The target is a TIGR01244 family phosphatase from Alphaproteobacteria, and its binding site combines helical surface with neighbouring loops.

Target sequence: MSADTARLPAALRQVANGIFVSGQVLPEHVAALAEAGYTTIICNRPDHEAPGQPTAAEIEAEAGKQGIAFYFVPVGQAGITRDMVDTMQKALSEADGLVLAYCRSGARSAHMCTFARP

The starting design is an 89-residue helical minibinder: MFKKIIKKFKKFAEKIKKNPKEFNKRKDEYIEIYNDILSYLKKYGSEKATKFIDNFPKLFDEVISKDLSEKEVVELIAKLVGIKNIPYN

Here is the predicted structure of the unmutated complex.
Amino acid sequence: MSADTARLPAALRQVANGIFVSGQVLPEHVAALAEAGYTTIICNRPDHEAPGQPTAAEIEAEAGKQGIAFYFVPVGQAGITRDMVDTMQKALSEADGLVLAYCRSGARSAHMCTFARP
Amino acid sequence: MFKKIIKKFKKFAEKIKKNPKEFNKRKDEYIEIYNDILSYLKKYGSEKATKFIDNFPKLFDEVISKDLSEKEVVELIAKLVGIKNIPYN
């Protein structure tokens, strides 16, 4: 990872028009995401998966400072429910700009974005 | 039983391969299959369940794209989550 990508989350990649996934978002990433045109952040990572992991609430607070809509749809060992898929669909359909969905590596987020799209 | 789950998974994947639009009509079936496999793998410990969660998109893509036997699907799951052998009778 180069110094230029330190402003943005690791493993950031596009999975559909206007929809991106990444590894863990840090509080310091959120301002750069706002500058880049992201208007929605979706957290697919349950809290407390790893030591030092920012909580969803910490990222939500930073997103709020930037006017970024925040959704918490944690994908963990309890599995997936239809309500989680519906929340993902709402988040993607209501976005006014770029969407970032994140988890540990982006893989769960990519999966959930696939679920939520028609 | 795990065998029944894998039969269901393979049949579902074949339907999606033939007609990807079926996925939108079968989201509840997909959710059930995903949760059933996850529930089974929890018996091998939390770490194995987490690996399944992280690797399921890769698993699903391979099962759809390849003509795998039920045993080969089980072997792929075991490989992806780091289990030496999962019994398949």
């Amino acid at each position: 990872m180069s110094a230029d990508t330190a402003r943005l989350p690791a493993a950031l990649r596009q999975v559909a028009n206007g929809i991106f996934v990444s590894g863990q978002v840090l509080p310091e990433h959120v301002a750069a995401l706002a500058e880049a045109g992201y208007t929605t952040i979706i957290c697919n990572r349950p809290d407390h998966e790893a030591p030092g992991q920012p909580t969803a609430a910490e990222i939500e607070a930073e997103a709020g400072k930037q006017g970024i809509a925040f959704y918490f749809v944690p994908v963990g060992q309890a599995g997936i429910t239809r309500d989680m898929v519906d929340t993902m669909q709402k988040a993607l359909s209501e976005a006014d700009g770029l969407v970032l969905a994140y988890c540990r590596s982006g893989a769960r987020s990519a999966h959930m974005c696939t679920f939520a799209r028609p | 039983m795990f065998k029944k789950i894998i039969k269901k998974f393979k049949k579902f994947a074949e339907k999606i391969k033939k007609n990807p639009k079926e996925f939108n009509k079968r989201k509840d079936e997909y959710i059930e299959i995903y949760n059933d496999i996850l529930s089974y793998l929890k018996k091998y410990g939390s770490e194995k369940a987490t690996k399944f969660i992280d690797n399921f998109p890769k698993l699903f893509d391979e099962v759809i794209s390849k003509d795998l036997s039920e045993k080969e699907v089980v072997e792929l799951i075991a490989k992806l989550v780091g289990i030496k052998n999962i019994p398949y009778n």

On the target, loops present Gln77, Ile80 and Arg104, while helices present Arg82, Arg108, His111 and Phe115. The binder meets them with its second and third helices. All structures and binding effects described here are computed, and however plausible, none has been measured. Each mutant of the binder is compared with the current lead, initially the starting design.

L38N/T50S/I53R is predicted to bind far more weakly. In the lead, Leu38 in helix 2 and Thr50 and Ile53 in helix 3 surround target Gln77, with Ile53 also touching target Gly76 and Arg108. The mutant cannot be placed reliably, perhaps because it removes two hydrophobic side chains and brings a positive charge near Arg108.

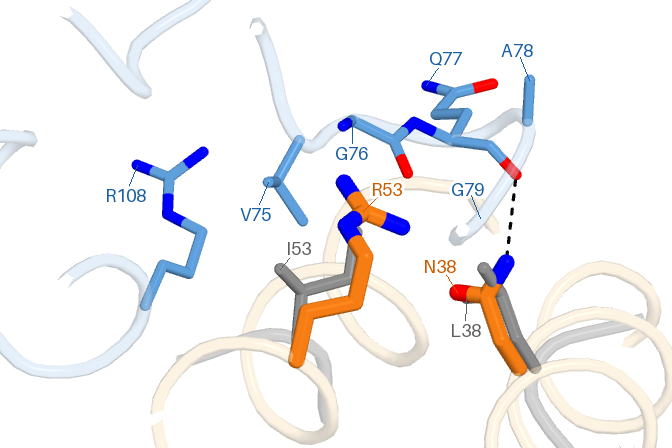
I53R and L38N near target Gln77 and Arg108, with old side chains in gray, new ones in orange and target residues in blue. Here and below, any dashes link polar atoms that lie close in one sampled model; the text goes by what most predictions agree on, which may be fewer bonds.

D28S/N35D/D54G underperforms severely in silico. It removes the salt bridges from Asp28 to target Arg82 and from Asp54 to target Arg104 and Arg108, and replaces Asn35, which hydrogen-bonds to the backbone of target Ile80. No dependable pose emerges, suggesting that at least one of these polar anchors matters.

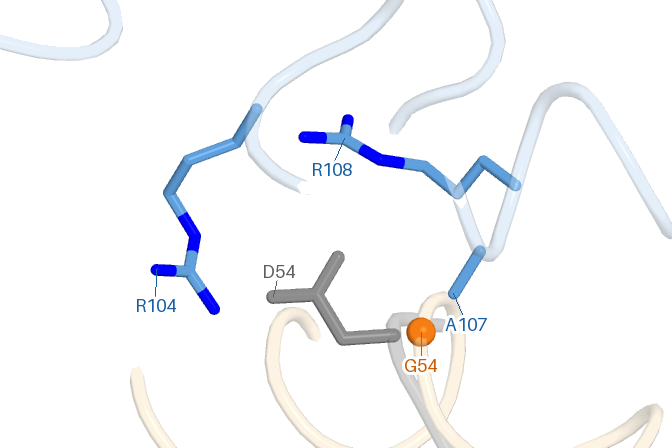
D54G, laid onto the earlier pose, beside target Arg104 and Arg108.

E22V/N24S outperforms the starting design in silico and becomes the current lead. In helix 2, position 22 has no stable target contact before or after, and Ser24 only grazes target Pro118, against which Asn24 rested. Binder Phe60 gains contact with target His111, but the contacts offer no clear explanation for the improvement.

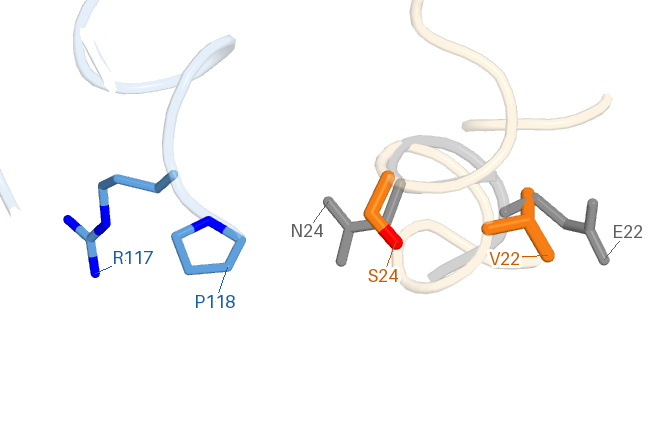
N24S and E22V with target Arg117 and Pro118.

For Y30P/D61S, much weaker binding is predicted. Tyr30 hydrogen-bonds to target His111 and lies against both His111 and Phe115, whereas proline keeps only the Phe115 contact and may distort helix 2. Position 61 makes no lasting contact, so Y30P is the likelier cause.

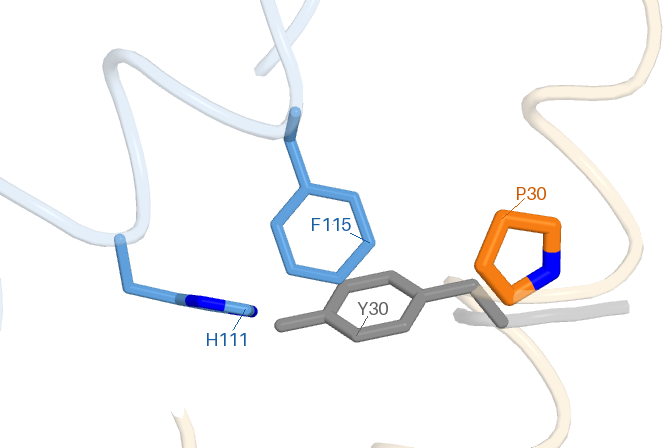
Y30P beside target His111 and Phe115.

D28Y/Y34K/A49H underperforms the lead by a wide margin in silico. Asp28 had paired with target Arg82, Tyr34 had covered target Ile80, and the small Ala49 had fitted against target Gln77. With no reliable pose, the lost salt bridge, a charge beside a hydrophobic residue and crowding at Gln77 all remain possible causes.

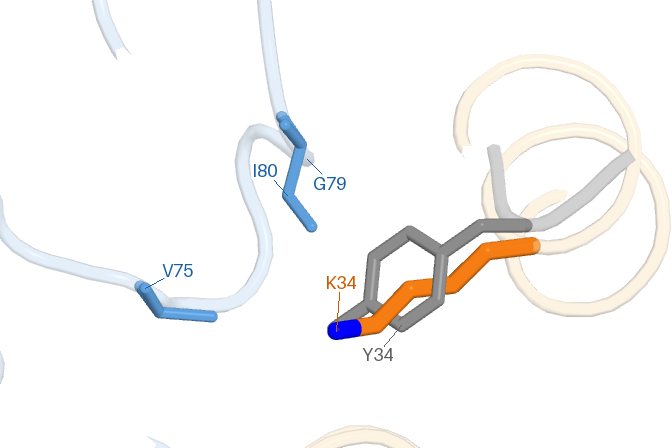
Y34K, laid onto the earlier pose, near target Val75, Gly79 and Ile80.

Y30H/S46T/F56Y is predicted to bind much more weakly. His30 retains contact with target Phe115 but loses His111, although Tyr56 in helix 3 now touches both. Thr46 keeps the backbone hydrogen bond to target Gln77 without the side-chain bond that serine made. The shorter histidine apparently cannot stand in for tyrosine, though its effect is not isolated.

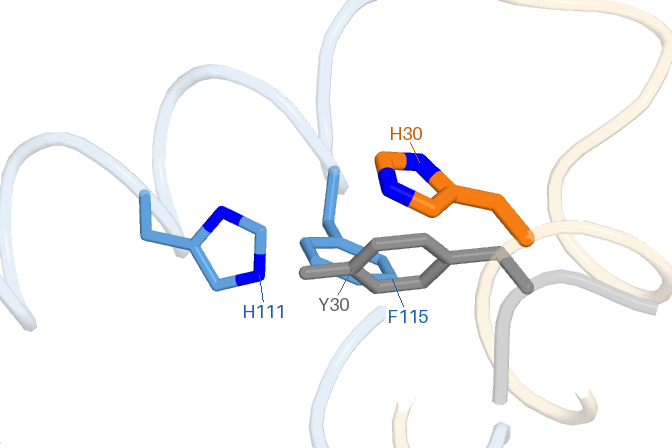
Y30H with target His111 and Phe115.

In silico, Y30F/K42R/D54E underperforms the current lead. Phe30, lacking the hydroxyl, contacts target Ile80 and Phe115 but not His111. Arg42 loses the lysine's hydrogen bond to the backbone of target Gln77, and Glu54 pairs with target Arg108 but not Arg104. Each substitution is conservative, yet each gives up a polar interaction, suggesting that exact geometry matters.

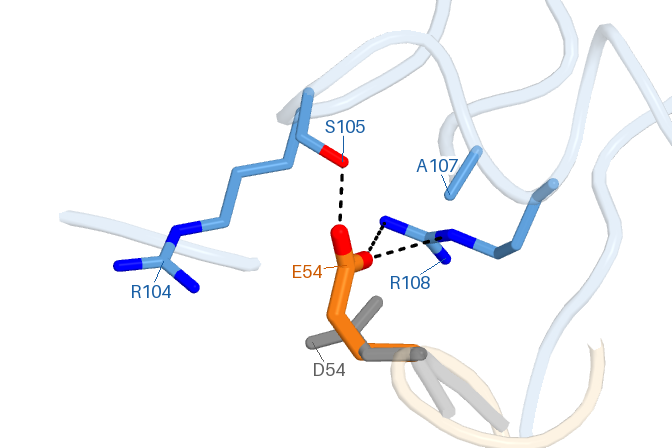
D54E beside target Arg104 and Arg108.

K27L/Y34I/T50L is expected to bind far more weakly. Leu27 adds target Arg82 and Val85 to the lysine's Phe115 contact, and Ile34 touches target Ile80 and Phe115. However, the Leu50 side chain cannot hydrogen-bond to target Gln77, and binder Leu38 and the Ser46 backbone also lose their hold on it. Loosening around this loop may outweigh the added packing.

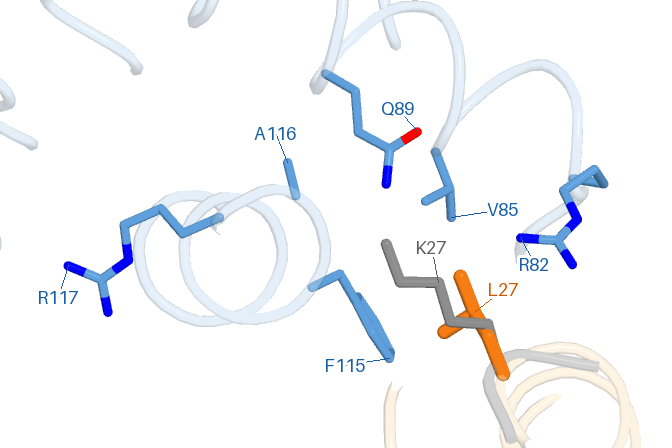
K27L among target Arg82, Val85 and Phe115.

K27R/L38D also underperforms greatly in silico. In the lead, these helix 2 positions rest against target Phe115 and Gln77 respectively, but the mutant has no trustworthy pose. Exchanging leucine for a carboxylate, which is costly to bury, is the more drastic change and the more probable cause.

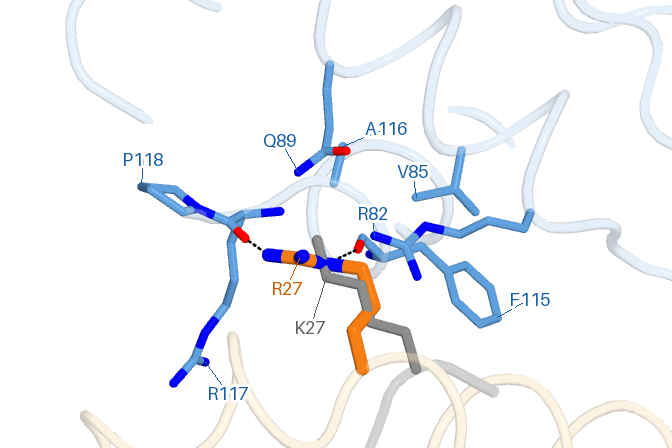
K27R near target Arg82, Val85 and Phe115.

D28M/P57L is predicted to bind about as tightly as the lead and is not retained. Met28 replaces the salt bridge to target Arg82 with packing, and Leu57 in helix 3 reaches target Ala110 as well as His111. That salt bridge therefore seems dispensable, at least when such packing is supplied.

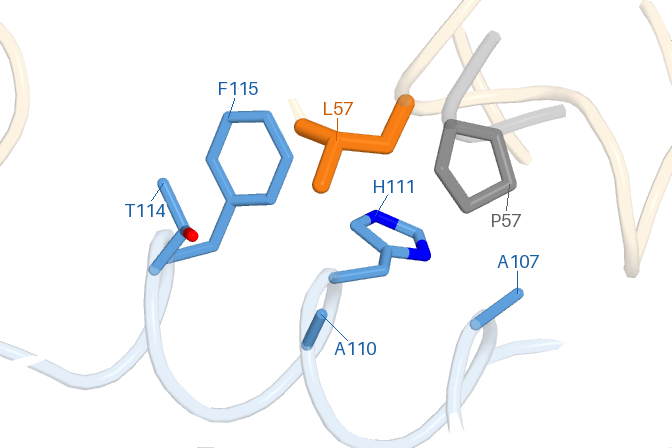
P57L beside target Ala110 and His111.

K27L/S46P/T50D is predicted to bind more tightly and becomes the current lead, carrying E22V/N24S with it. Leu27 lies against target Arg82 and Phe115, plausibly a better setting for a neutral side chain than for lysine. Pro46 keeps the backbone hydrogen bond to target Gln77 and sits early in helix 3, where proline is more easily accommodated. Asp50 preserves a hydrogen bond to Gln77, which may explain the contrast with the earlier mutant containing K27L and T50L. No substitution can be credited alone.

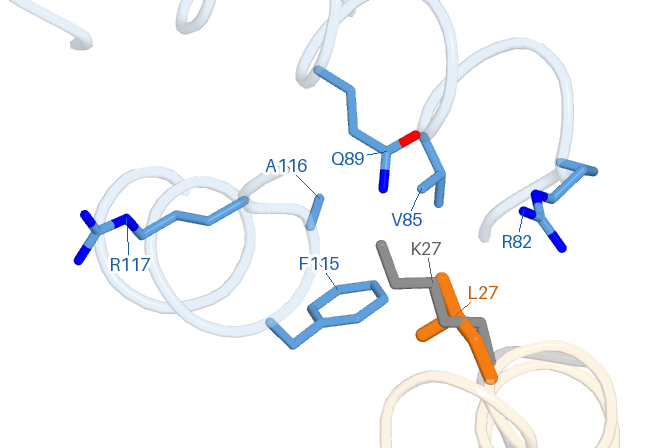
K27L with target Arg82 and Phe115.

K15E/I83V leaves predicted binding essentially unchanged, and the lead stands. Binder position 15 lies in helix 1 and position 83 in a loop, and neither engages the target steadily before or after substitution.

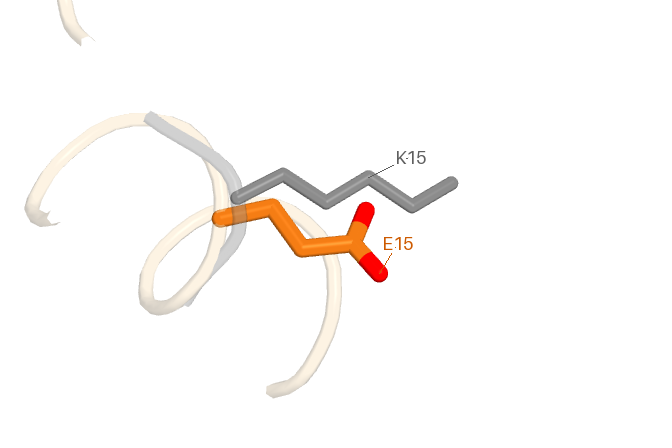
K15E, with no target residue close enough to be drawn.

Y44L/F60Y performs on a par with the lead in silico and is set aside. Neither position 44 in helix 2 nor position 60 in helix 3 has a persistent target contact in either design, consistent with their tolerance of change.

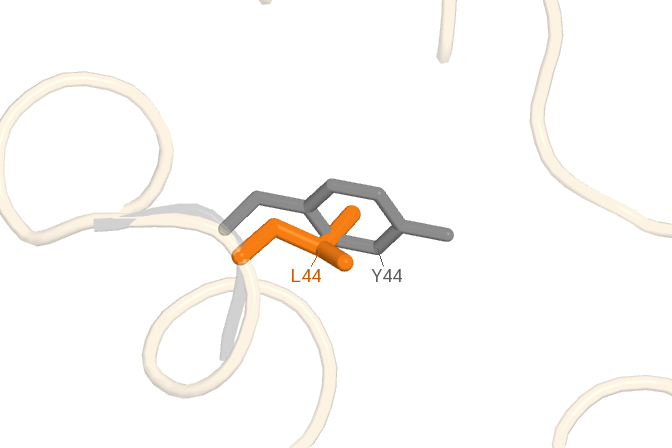
Y44L, with no target residue within drawing range.

F56A/F60Y likewise matches the lead in silico without replacing it. Phe56 only brushes target His111 in this lead, as do Ala56 and Tyr60 in the mutant. The large ring at position 56 thus appears to contribute little.

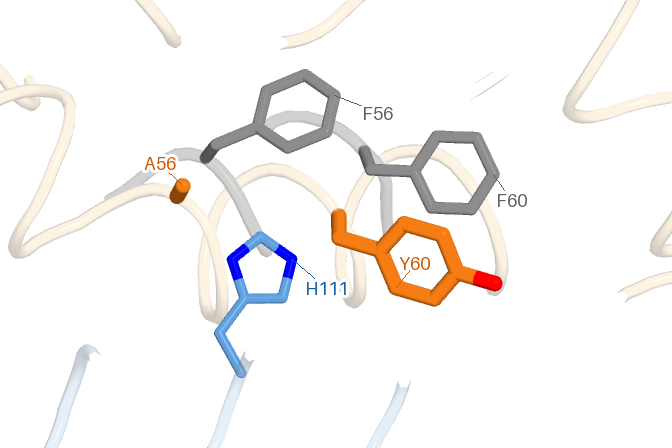
F56A and F60Y beside target His111.

Weaker binding is predicted for Y30A/E32K. Ala30 still touches target Phe115 but loses both the packing and the hydrogen bond to His111. Position 32, also in helix 2, makes no steady contact, which points to removal of the tyrosine as the cause.

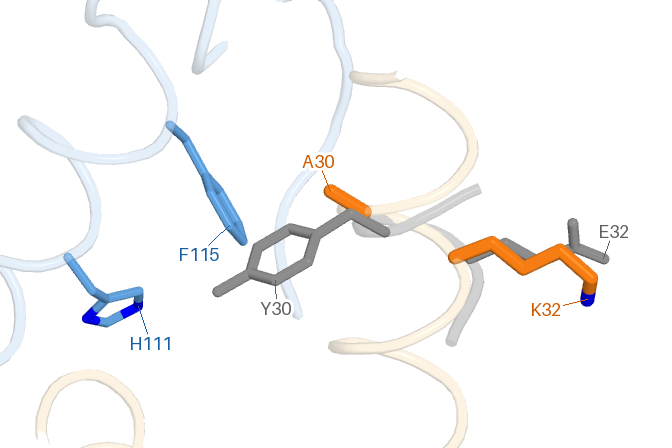
Y30A and E32K with target His111 and Phe115.

F23I/F56A underperforms the lead in silico. Phe23 in helix 2 rests against target Phe115, whereas Ile23 has no stable partner on the target. Because F56A was tolerated alongside F60Y, the lost aromatic contact at position 23 is the likelier explanation.

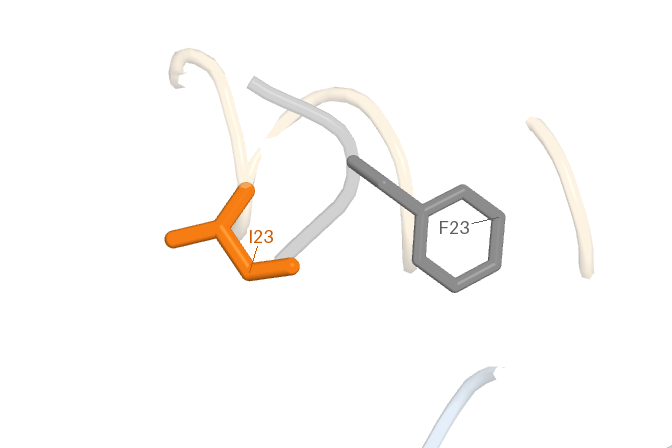
F23I, with the old binder laid onto the new pose and no target residue near enough to be drawn.

D50P/F56I is predicted to bind far more weakly. Pro50 forfeits the hydrogen bond to target Gln77, and binder Tyr34 loses target His111, while position 56 remains marginal. Lying further into helix 3 than Pro46, this proline may also disturb the backbone.

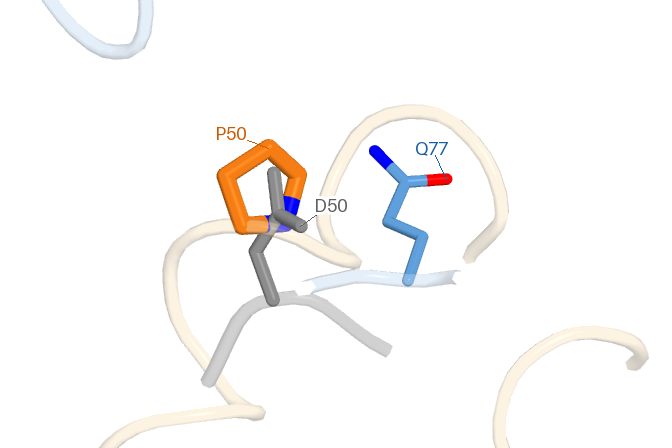
D50P beside target Gln77, with the old binder laid onto the new pose.

In silico, F23L/D28E/Y34T underperforms the current lead. Leu23 keeps contact with target Phe115 and Glu28 keeps the salt bridge to target Arg82, but the short Thr34 scarcely reaches target Ile80. Binder Pro46 and Ala49 also lose their contacts with target Gln77, so poorer coverage of this loop is a plausible cause.

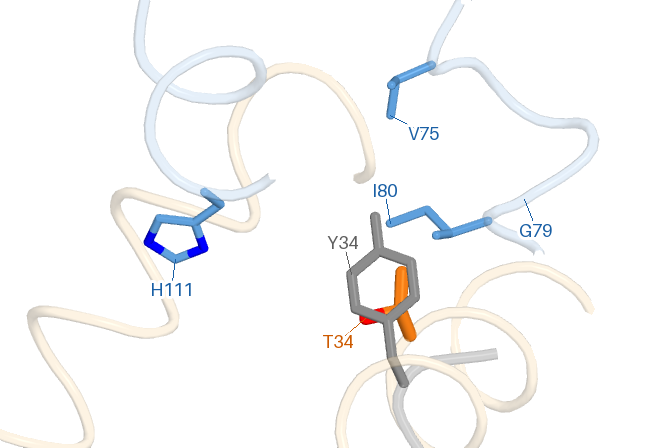
Y34T near target Ile80 and His111.

A13M/Y30A is expected to bind much more weakly. Ala30 again loses target His111 and now hardly meets Phe115. Position 13 in helix 1 has no steady target contact, although the bulkier methionine might deepen the loss by disturbing the binder's own packing.

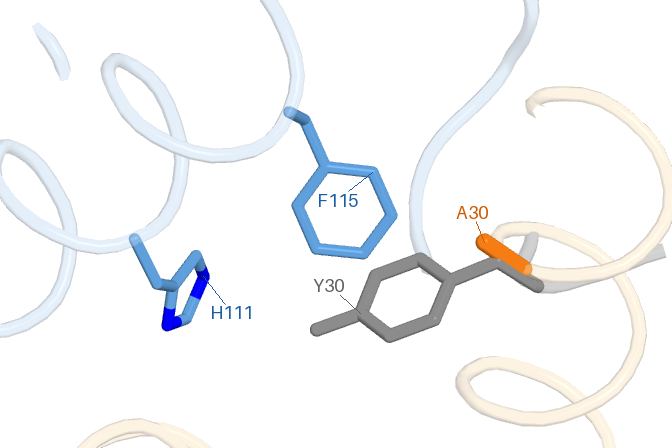
Y30A beside target His111 and Phe115.

The best design overall is E22V/N24S/K27L/S46P/T50D, which has a confidently modelled interface and is predicted to bind far more tightly than the starting design.

Final sequence: MFKKIIKKFKKFAEKIKKNPKVFSKRLDEYIEIYNDILSYLKKYGPEKADKFIDNFPKLFDEVISKDLSEKEVVELIAKLVGIKNIPYN

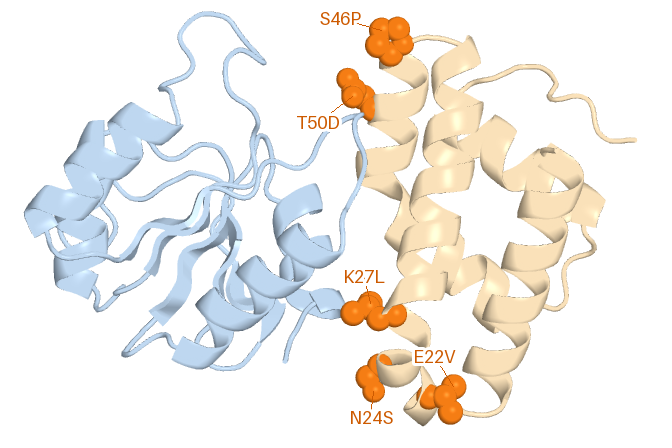
The final complex, with the target in pale blue, the binder in pale orange and side chains that differ from the start as orange spheres.

The predictions favor a binder that covers target Ile80, His111 and Phe115 with large aromatic and aliphatic side chains from helix 2. Tyr30 is the best-supported requirement, offering both a ring and a hydroxyl: every mutant that replaces it loses the His111 hydrogen bond and underperforms, although each carries other substitutions. Around it, the preferred surface has Phe23, Leu27, Ile31 and Tyr34, with Asn35 bonding to the target backbone.

They also favor enclosing target Gln77, with packing from binder Leu38, Ala49 and Ile53 and hydrogen bonds from Lys42, the backbone at position 46 and a small polar residue, aspartate or threonine, at position 50. Binder Asp54 suits the basic patch at target Arg104 and Arg108, whereas position 28 appears able to meet target Arg82 through either charge or packing. The changes to avoid, on these predictions, are shrinking the aromatic residues at positions 23, 30 and 34, placing charges at packing positions 34, 38 and 53, and putting leucine or proline at position 50.